# Mutating a minibinder against a PepSY-like protein

The target is a PepSY-like domain-containing protein from Chitinophagaceae.

Target sequence: MKKIIIGLCLLSATTMMYAKDLKTRYTPEKNVPMSVKERFHRDYPDASAIHWKYNDGRWDASFRKMDGNIEMTSCYDAKGHHIDSRVPIAGTAVPDKVMHRLNEKYAGRYAHRYTKIERPMKRDLYQVKVKEQGAYRNLYLDKRGHERDYASR

Starting binder sequence: GKELRFKQDDGDFIVVDDETGKIAVEFVPPDDPDEVVEVYQFNVPPPEAHRERLKELAGNQTPENKEEIDRLFDEMYDAYPDAWEEAKAEKEAQ

A model of the two together, with the target as the first chain:
Amino acid sequence: MKKIIIGLCLLSATTMMYAKDLKTRYTPEKNVPMSVKERFHRDYPDASAIHWKYNDGRWDASFRKMDGNIEMTSCYDAKGHHIDSRVPIAGTAVPDKVMHRLNEKYAGRYAHRYTKIERPMKRDLYQVKVKEQGAYRNLYLDKRGHERDYASR
Amino acid sequence: GKELRFKQDDGDFIVVDDETGKIAVEFVPPDDPDEVVEVYQFNVPPPEAHRERLKELAGNQTPENKEEIDRLFDEMYDAYPDAWEEAKAEKEAQ
């Protein structure tokens, strides 16, 4: 880690991209199944600043969408099937019933950062961190404000 | 025609019309009498080769067969990902 960071002090924007990869302990792109990479680039042809993580049979691509400056994550299984995408959204894009539920049950006890979880052929979910009994946890609500179980990875 | 109903996690369903092969996704509300089942209709048919197998699997939805059922729907989604986004957009516009 230190040796990689030292190299960054002497380098261009391209070198900063390499240093970013080294600082985050990425899964090297060469280890990502071709089916996953092909599907990801079909889904997000303009993605930049891409880094991969592997977790228990699943590959997560974290990346920035061109023009939007939005960092998001898209998750795939080993065969390249899309598991979910996790998209940061503004509070104004959160459904009213979700905000109502948060303010009804968690007023003053939730982070004002919202993530939309999109899944193939499944309900969209809205992820918010809430504080319960002194500890934070992820709360997942559908668009009507009903809590759902979801194992975020 | 009959409907082939494939139970998903959360109590939702993927439904295939046995006569036409048309697919819909049904979001079943929790216990709330003021809410209705939301139906998201695909505008594309599934691959014809899948229809007879789905009919067999609909009558035998064991844990052993769940992986095959999931694979068939994954293949359909992968072939037509825009159809799901279009179905969502159309539903949201209602």

All structures and effects here come from computational prediction, not measurement.

## Around the target's M121 and helix

Trial 1. If we make F42N in the binder, do we lose affinity?

Prediction: Yes, affinity falls sharply. Loop residue F42 rests against the target's M121, and with asparagine the model finds no reliable binding arrangement. A small polar amide probably suits the greasy methionine poorly. The starting design remains the current lead.

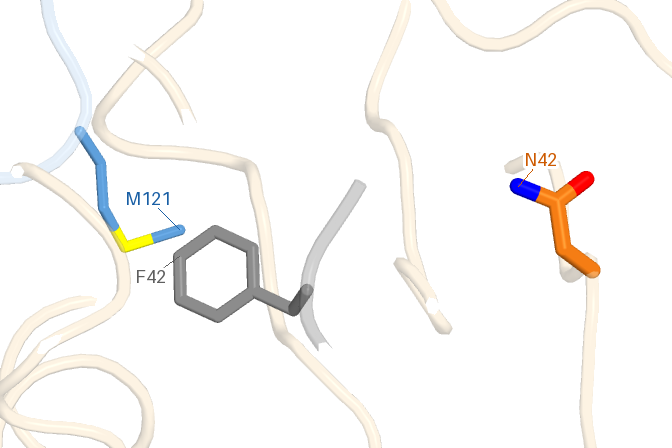
F42N overlaid on the earlier design's pose, with the old side chain gray, the new one orange and the target's M121 blue. These views use one predicted model apiece and draw its polar contacts as dashes; the text goes by what most predictions agree on, which may be fewer bonds.

Trial 2. What consequence does F42L/P81A have for binding?

Prediction: Binding becomes stronger. L42 stays hydrophobic but only grazes the target's M121. In helix 2, A81 brushes the target's R39, as proline did, and also P120. Salt bridges appear elsewhere to the target's K79 and K122. Removing proline may steady the helix, though neither mutation is tested alone. Both enter the current lead.

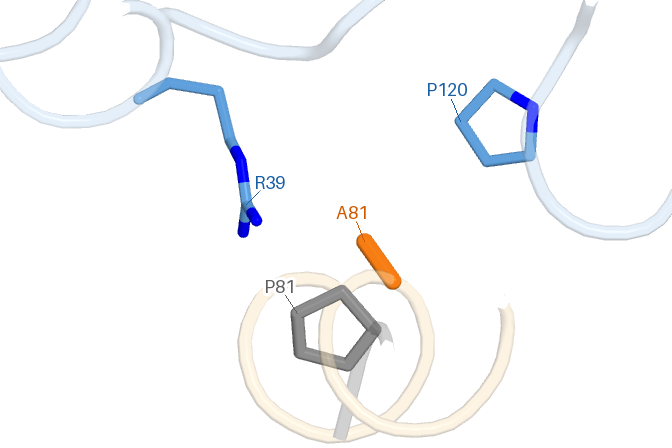
P81A beside the target's R39 and P120.

Trial 3. Suppose F27S/D82Y were introduced. What would happen to binding?

Prediction: It would probably weaken greatly. In strand 3, F27 lies against the target's K122 and R123, whereas serine hardly reaches R123 and R144. In helix 2, D82Y removes a salt bridge to the target's R39. Either loss could matter.

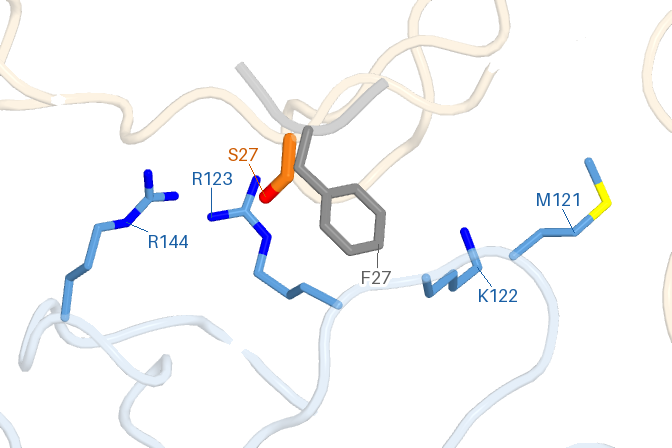
F27S with the target's M121, K122, R123 and R144.

Trial 4. How does E3L/E85N look for binding?

Prediction: Promising, as binding improves. Position 3 in strand 1 makes no lasting target contact either way. In helix 2, N85 gains a hydrogen bond to the target's D43 that glutamate lacked; a neutral amide plausibly suits this acidic neighbor better. Both mutations join the current lead.

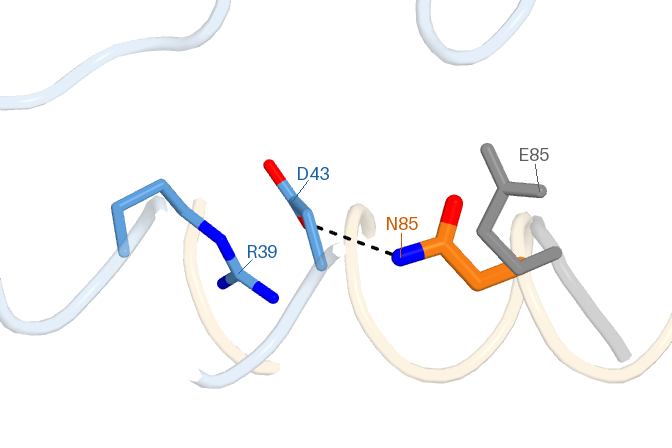
E85N near the target's R39 and D43.

## The binder's sheet, loops and helix 2

Trial 5. If we make V25F/E38Y, do we lose affinity?

Prediction: Yes, a great deal. In strand 4, Y38 trades a salt bridge with the target's K143 for a glancing contact. In strand 3, F25 still meets the target's M121, but the binder's I14 and L42 no longer do. Crowding, lost charge pairing or both may be responsible.

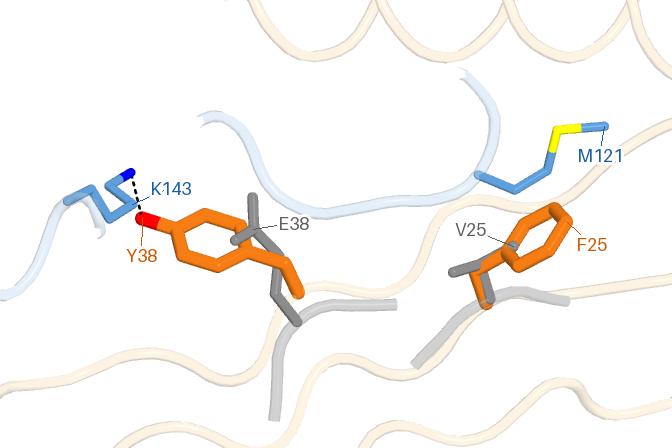
E38Y and V25F with the target's K143 and M121.

Trial 6. What does E35I/D74K do to binding?

Prediction: Binding is essentially unchanged. Loop residue 35 loses its salt bridge to the target's R144, and position 74 in helix 2 loosens against the target's H81. These contacts appear dispensable here, and the current lead stands.

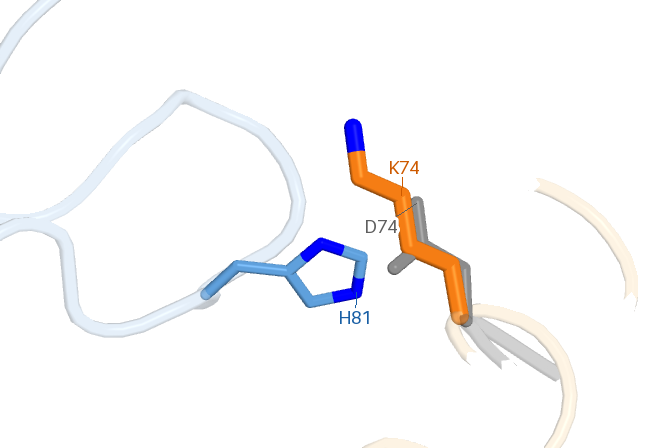
D74K beside the target's H81.

Trial 7. Suppose we introduce P30V/A81E. How would binding respond?

Prediction: It would probably weaken. Loop residue P30 sits against the target's H146, which valine only skims. E81 gains a salt bridge to the target's R39 and a hydrogen bond to its H82, but approaches its acidic D43, which loses the bond to the binder's N85. Repulsion or looser packing may outweigh the gains.

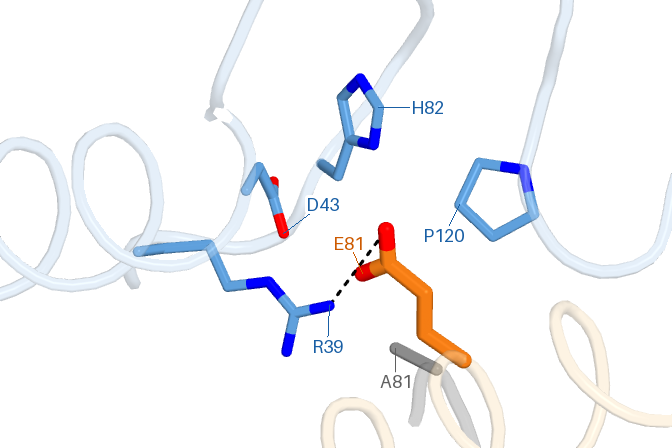
A81E among the target's R39, D43, H82 and P120.

Trial 8. How does the double reversion L42F/N85E look for binding?

Prediction: Poor; binding deteriorates badly. Either residue at 42 packs against the target's M121, while E85 gives up the hydrogen bond to the target's D43. This suggests that N85 matters, although the larger ring at 42 may also contribute.

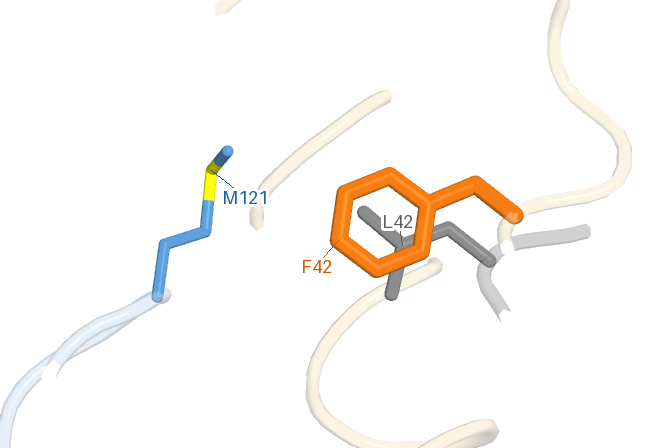
L42F next to the target's M121.

Trial 9. If we make E38L/D74E, does affinity suffer?

Prediction: Yes, severely. E38 pairs with the target's K143 and D74 lies against its H81, but the variant has no dependable modelled placement. Since position 74 accepts lysine in trial 6, losing the charge at 38 is the likelier cause, though it is not isolated.

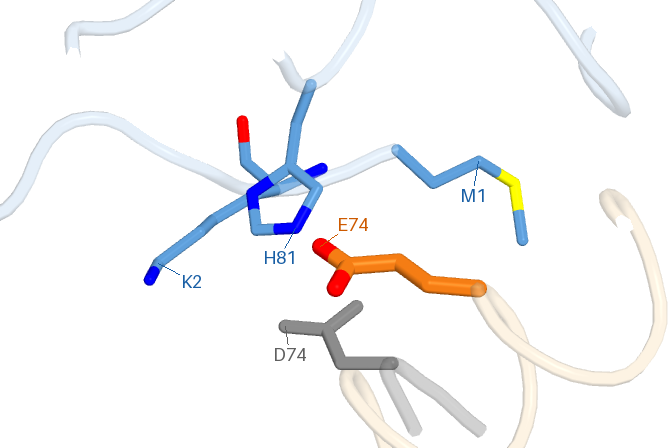
D74E with the target's M1, K2 and H81.

Trial 10. What consequence does D12N/Y77D have for binding?

Prediction: Binding becomes much weaker. In the current lead, D12 in strand 2 forms a salt bridge with the target's R123, and Y77 in helix 2 meets the target's H81 and hydrogen-bonds to its H82 backbone. The variant cannot be placed with confidence; the missing charge at 12 or the ring-to-acid swap at 77 could explain this.

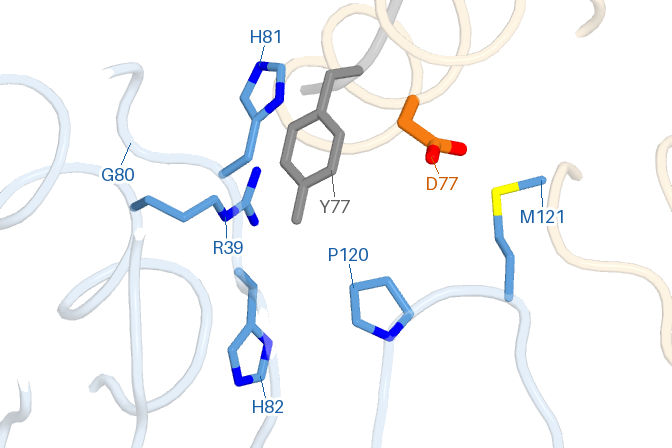
Y77D overlaid on the earlier design's pose, near the target's H81, H82, P120 and M121.

## Around the target's H146, R123 and H81

Trial 11. Suppose P29D were introduced. What would happen to binding?

Prediction: It would likely improve. This loop position exchanges a faint contact with the target's R123 for one with its H146, and the binder's L42 eases off the target's M121. These contacts do not explain the gain, though an acid may suit the basic surroundings. P29D enters the current lead.

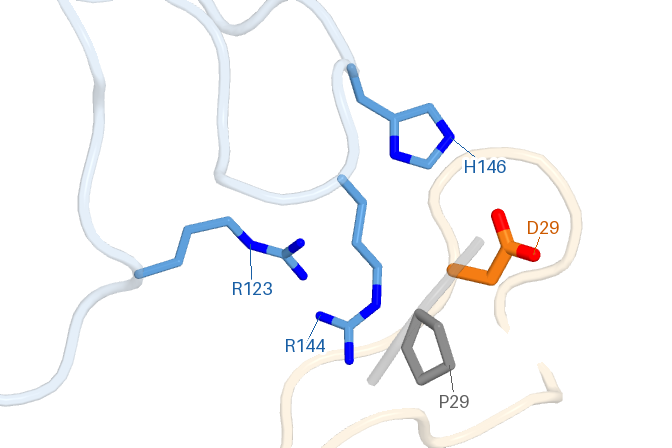
P29D with the target's R123, R144 and H146.

Trial 12. How does D12Y/D82E look for binding?

Prediction: Poor, with a steep decline. Y12 gains packing and hydrogen bonds on the target's R119–R123 loop but forfeits the salt bridge to R123, and the binder's D10 loses its bridge to the target's K122. D82 pairs with both R39 and R42 of the target, E82 only with R39. The new contacts apparently cannot replace well-placed charges.

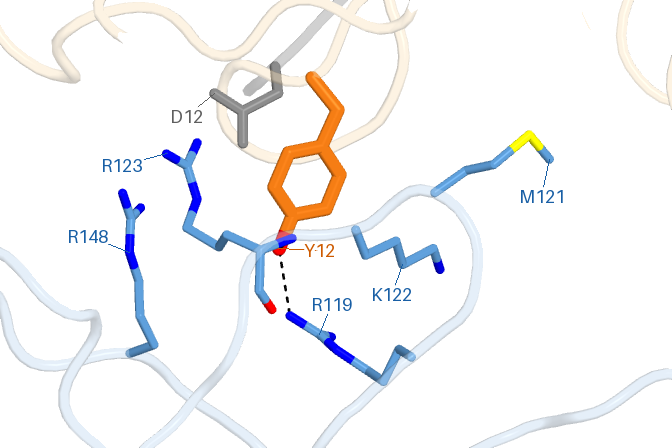
D12Y among the target's R119, K122 and R123.

Trial 13. If we make P45S/Y77N, do we lose affinity?

Prediction: No, affinity is about the same. Loop position 45 has no stable target contact either way. N77 keeps the target's H81 but drops tyrosine's contacts with H82, P120 and M121. The ring thus seems optional, so its loss alone probably does not explain trial 10. The current lead stays.

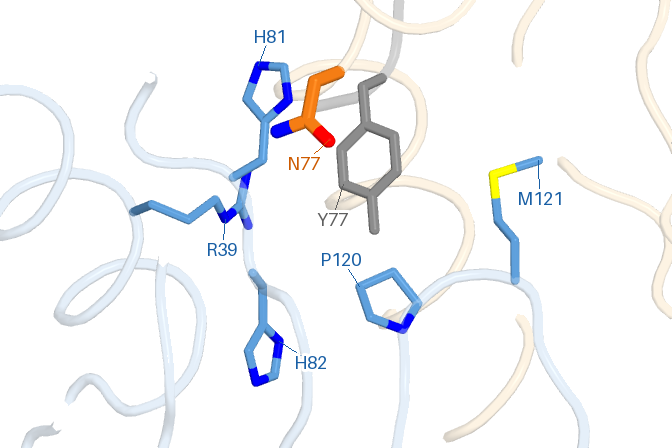
Y77N with the target's H81, H82, P120 and M121.

Trial 14. What effect does D29E have on binding?

Prediction: Practically none. The longer acid reaches the target's R144 for a salt bridge, where aspartate only brushed H146. Meanwhile the binder's D10 loses a backbone hydrogen bond to the target's R148, perhaps offsetting the gain. The current lead keeps D29.

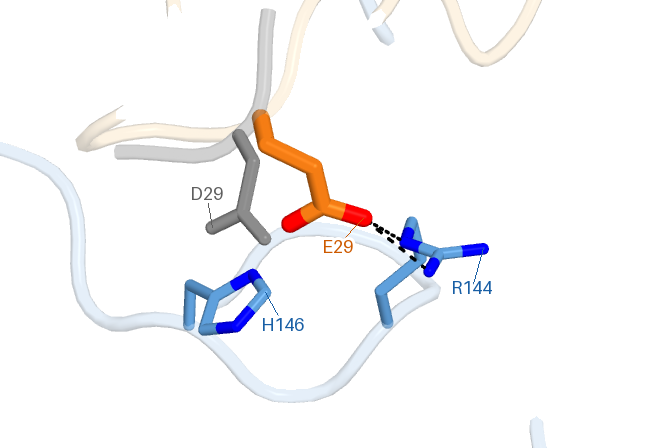
D29E near the target's R144 and H146.

## Along the target's P120–R123 loop

Trial 15. Suppose we introduce F27Y/P30L. What happens to binding?

Prediction: It probably weakens. Y27 keeps the packing against the target's K122 and R123 and adds hydrogen bonds to their backbone, while L30 still meets the target's H146. The contacts offer no clear cause; burying a hydroxyl or losing proline's rigidity might carry a cost.

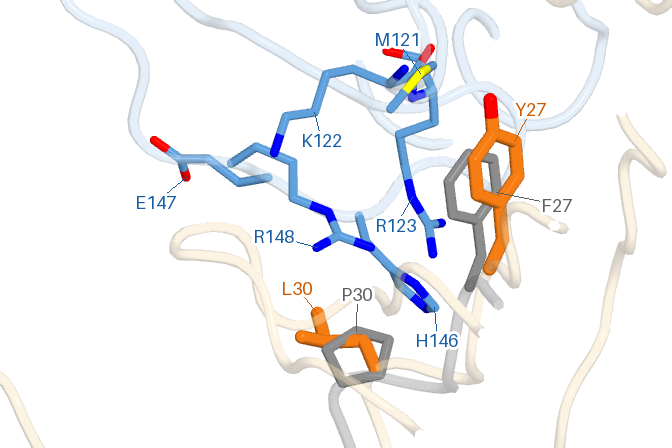
F27Y and P30L with the target's K122, R123 and H146.

Trial 16. How does V25Q look for binding?

Prediction: Very poor; binding deteriorates sharply. Glutamine touches the target's M121 as valine does, but brings a polar amide to a hydrophobic contact. Together with trial 5, this suggests that position 25 needs a side chain both compact and nonpolar.

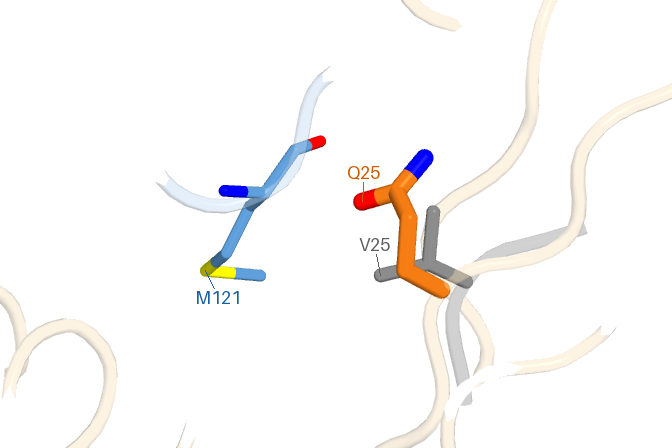
V25Q beside the target's M121.

Trial 17. If we make K2S/A81E, do we lose affinity?

Prediction: Yes, affinity falls a long way. The binder's loop position 2 has no persistent target contact before or after. A81 nestles against the target's P120; glutamate again adds bonds to the target's R39 and H82 while approaching its D43. As in trial 7, a bulky acid seems ill suited here, although A81E is never tested alone.

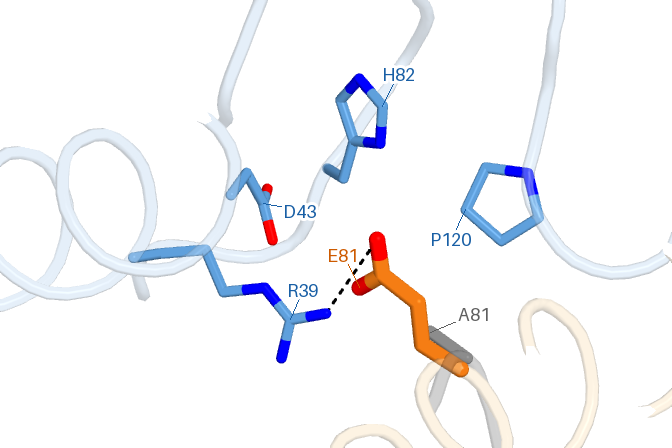
A81E with the target's R39, D43, H82 and P120.

Trial 18. What consequence does Q8E/D31T have for binding?

Prediction: Binding stays much the same. In strand 1, E8 turns a light touch on the target's K122 into a salt bridge, while loop residue 31 loses its slight contact with the target's H146. Bonds to the target's K79 and R148 disappear elsewhere, possibly cancelling any benefit. Neither mutation is kept.

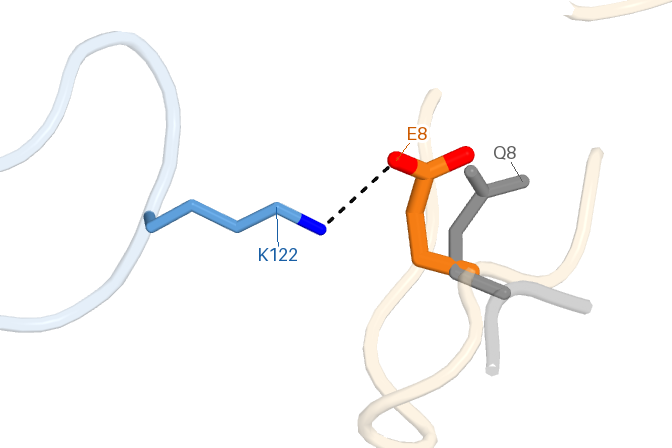
Q8E beside the target's K122.

## The whole interface

The best design comes from trial 11 and carries E3L/P29D/F42L/P81A/E85N. It is predicted to bind far better than the starting binder, with a confidently modelled interface.

Final sequence: GKLLRFKQDDGDFIVVDDETGKIAVEFVDPDDPDEVVEVYQLNVPPPEAHRERLKELAGNQTPENKEEIDRLFDEMYDAYADAWNEAKAEKEAQ

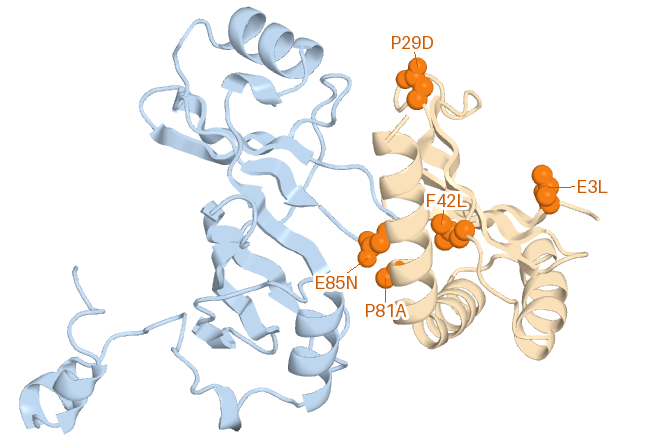
The final complex, with the target pale blue, the binder pale orange and side chains that differ from the start as orange spheres.

The predictions favor a binder that meets the target's P120–R123 loop with fitted nonpolar side chains: compact valine at 25, phenylalanine at 27, a hydrophobic residue such as leucine at 42, and small alanine at 81. Around these, they favor acids facing the target's bases, with the binder's D12 at R123, E38 at K143 and R144, and D82 at R39 and R42. They also favor either acid at binder position 29, proline at 30 and neutral asparagine at 85. Only positions 25, 29 and 42 are tested singly, so the other preferences are inferred from paired mutations.

The predictions argue against polar residues at binder positions 25 and 42, glutamate at 81 near the target's D43, and giving up the salt bridges at 12, 38 and 82, even when new contacts appear in exchange.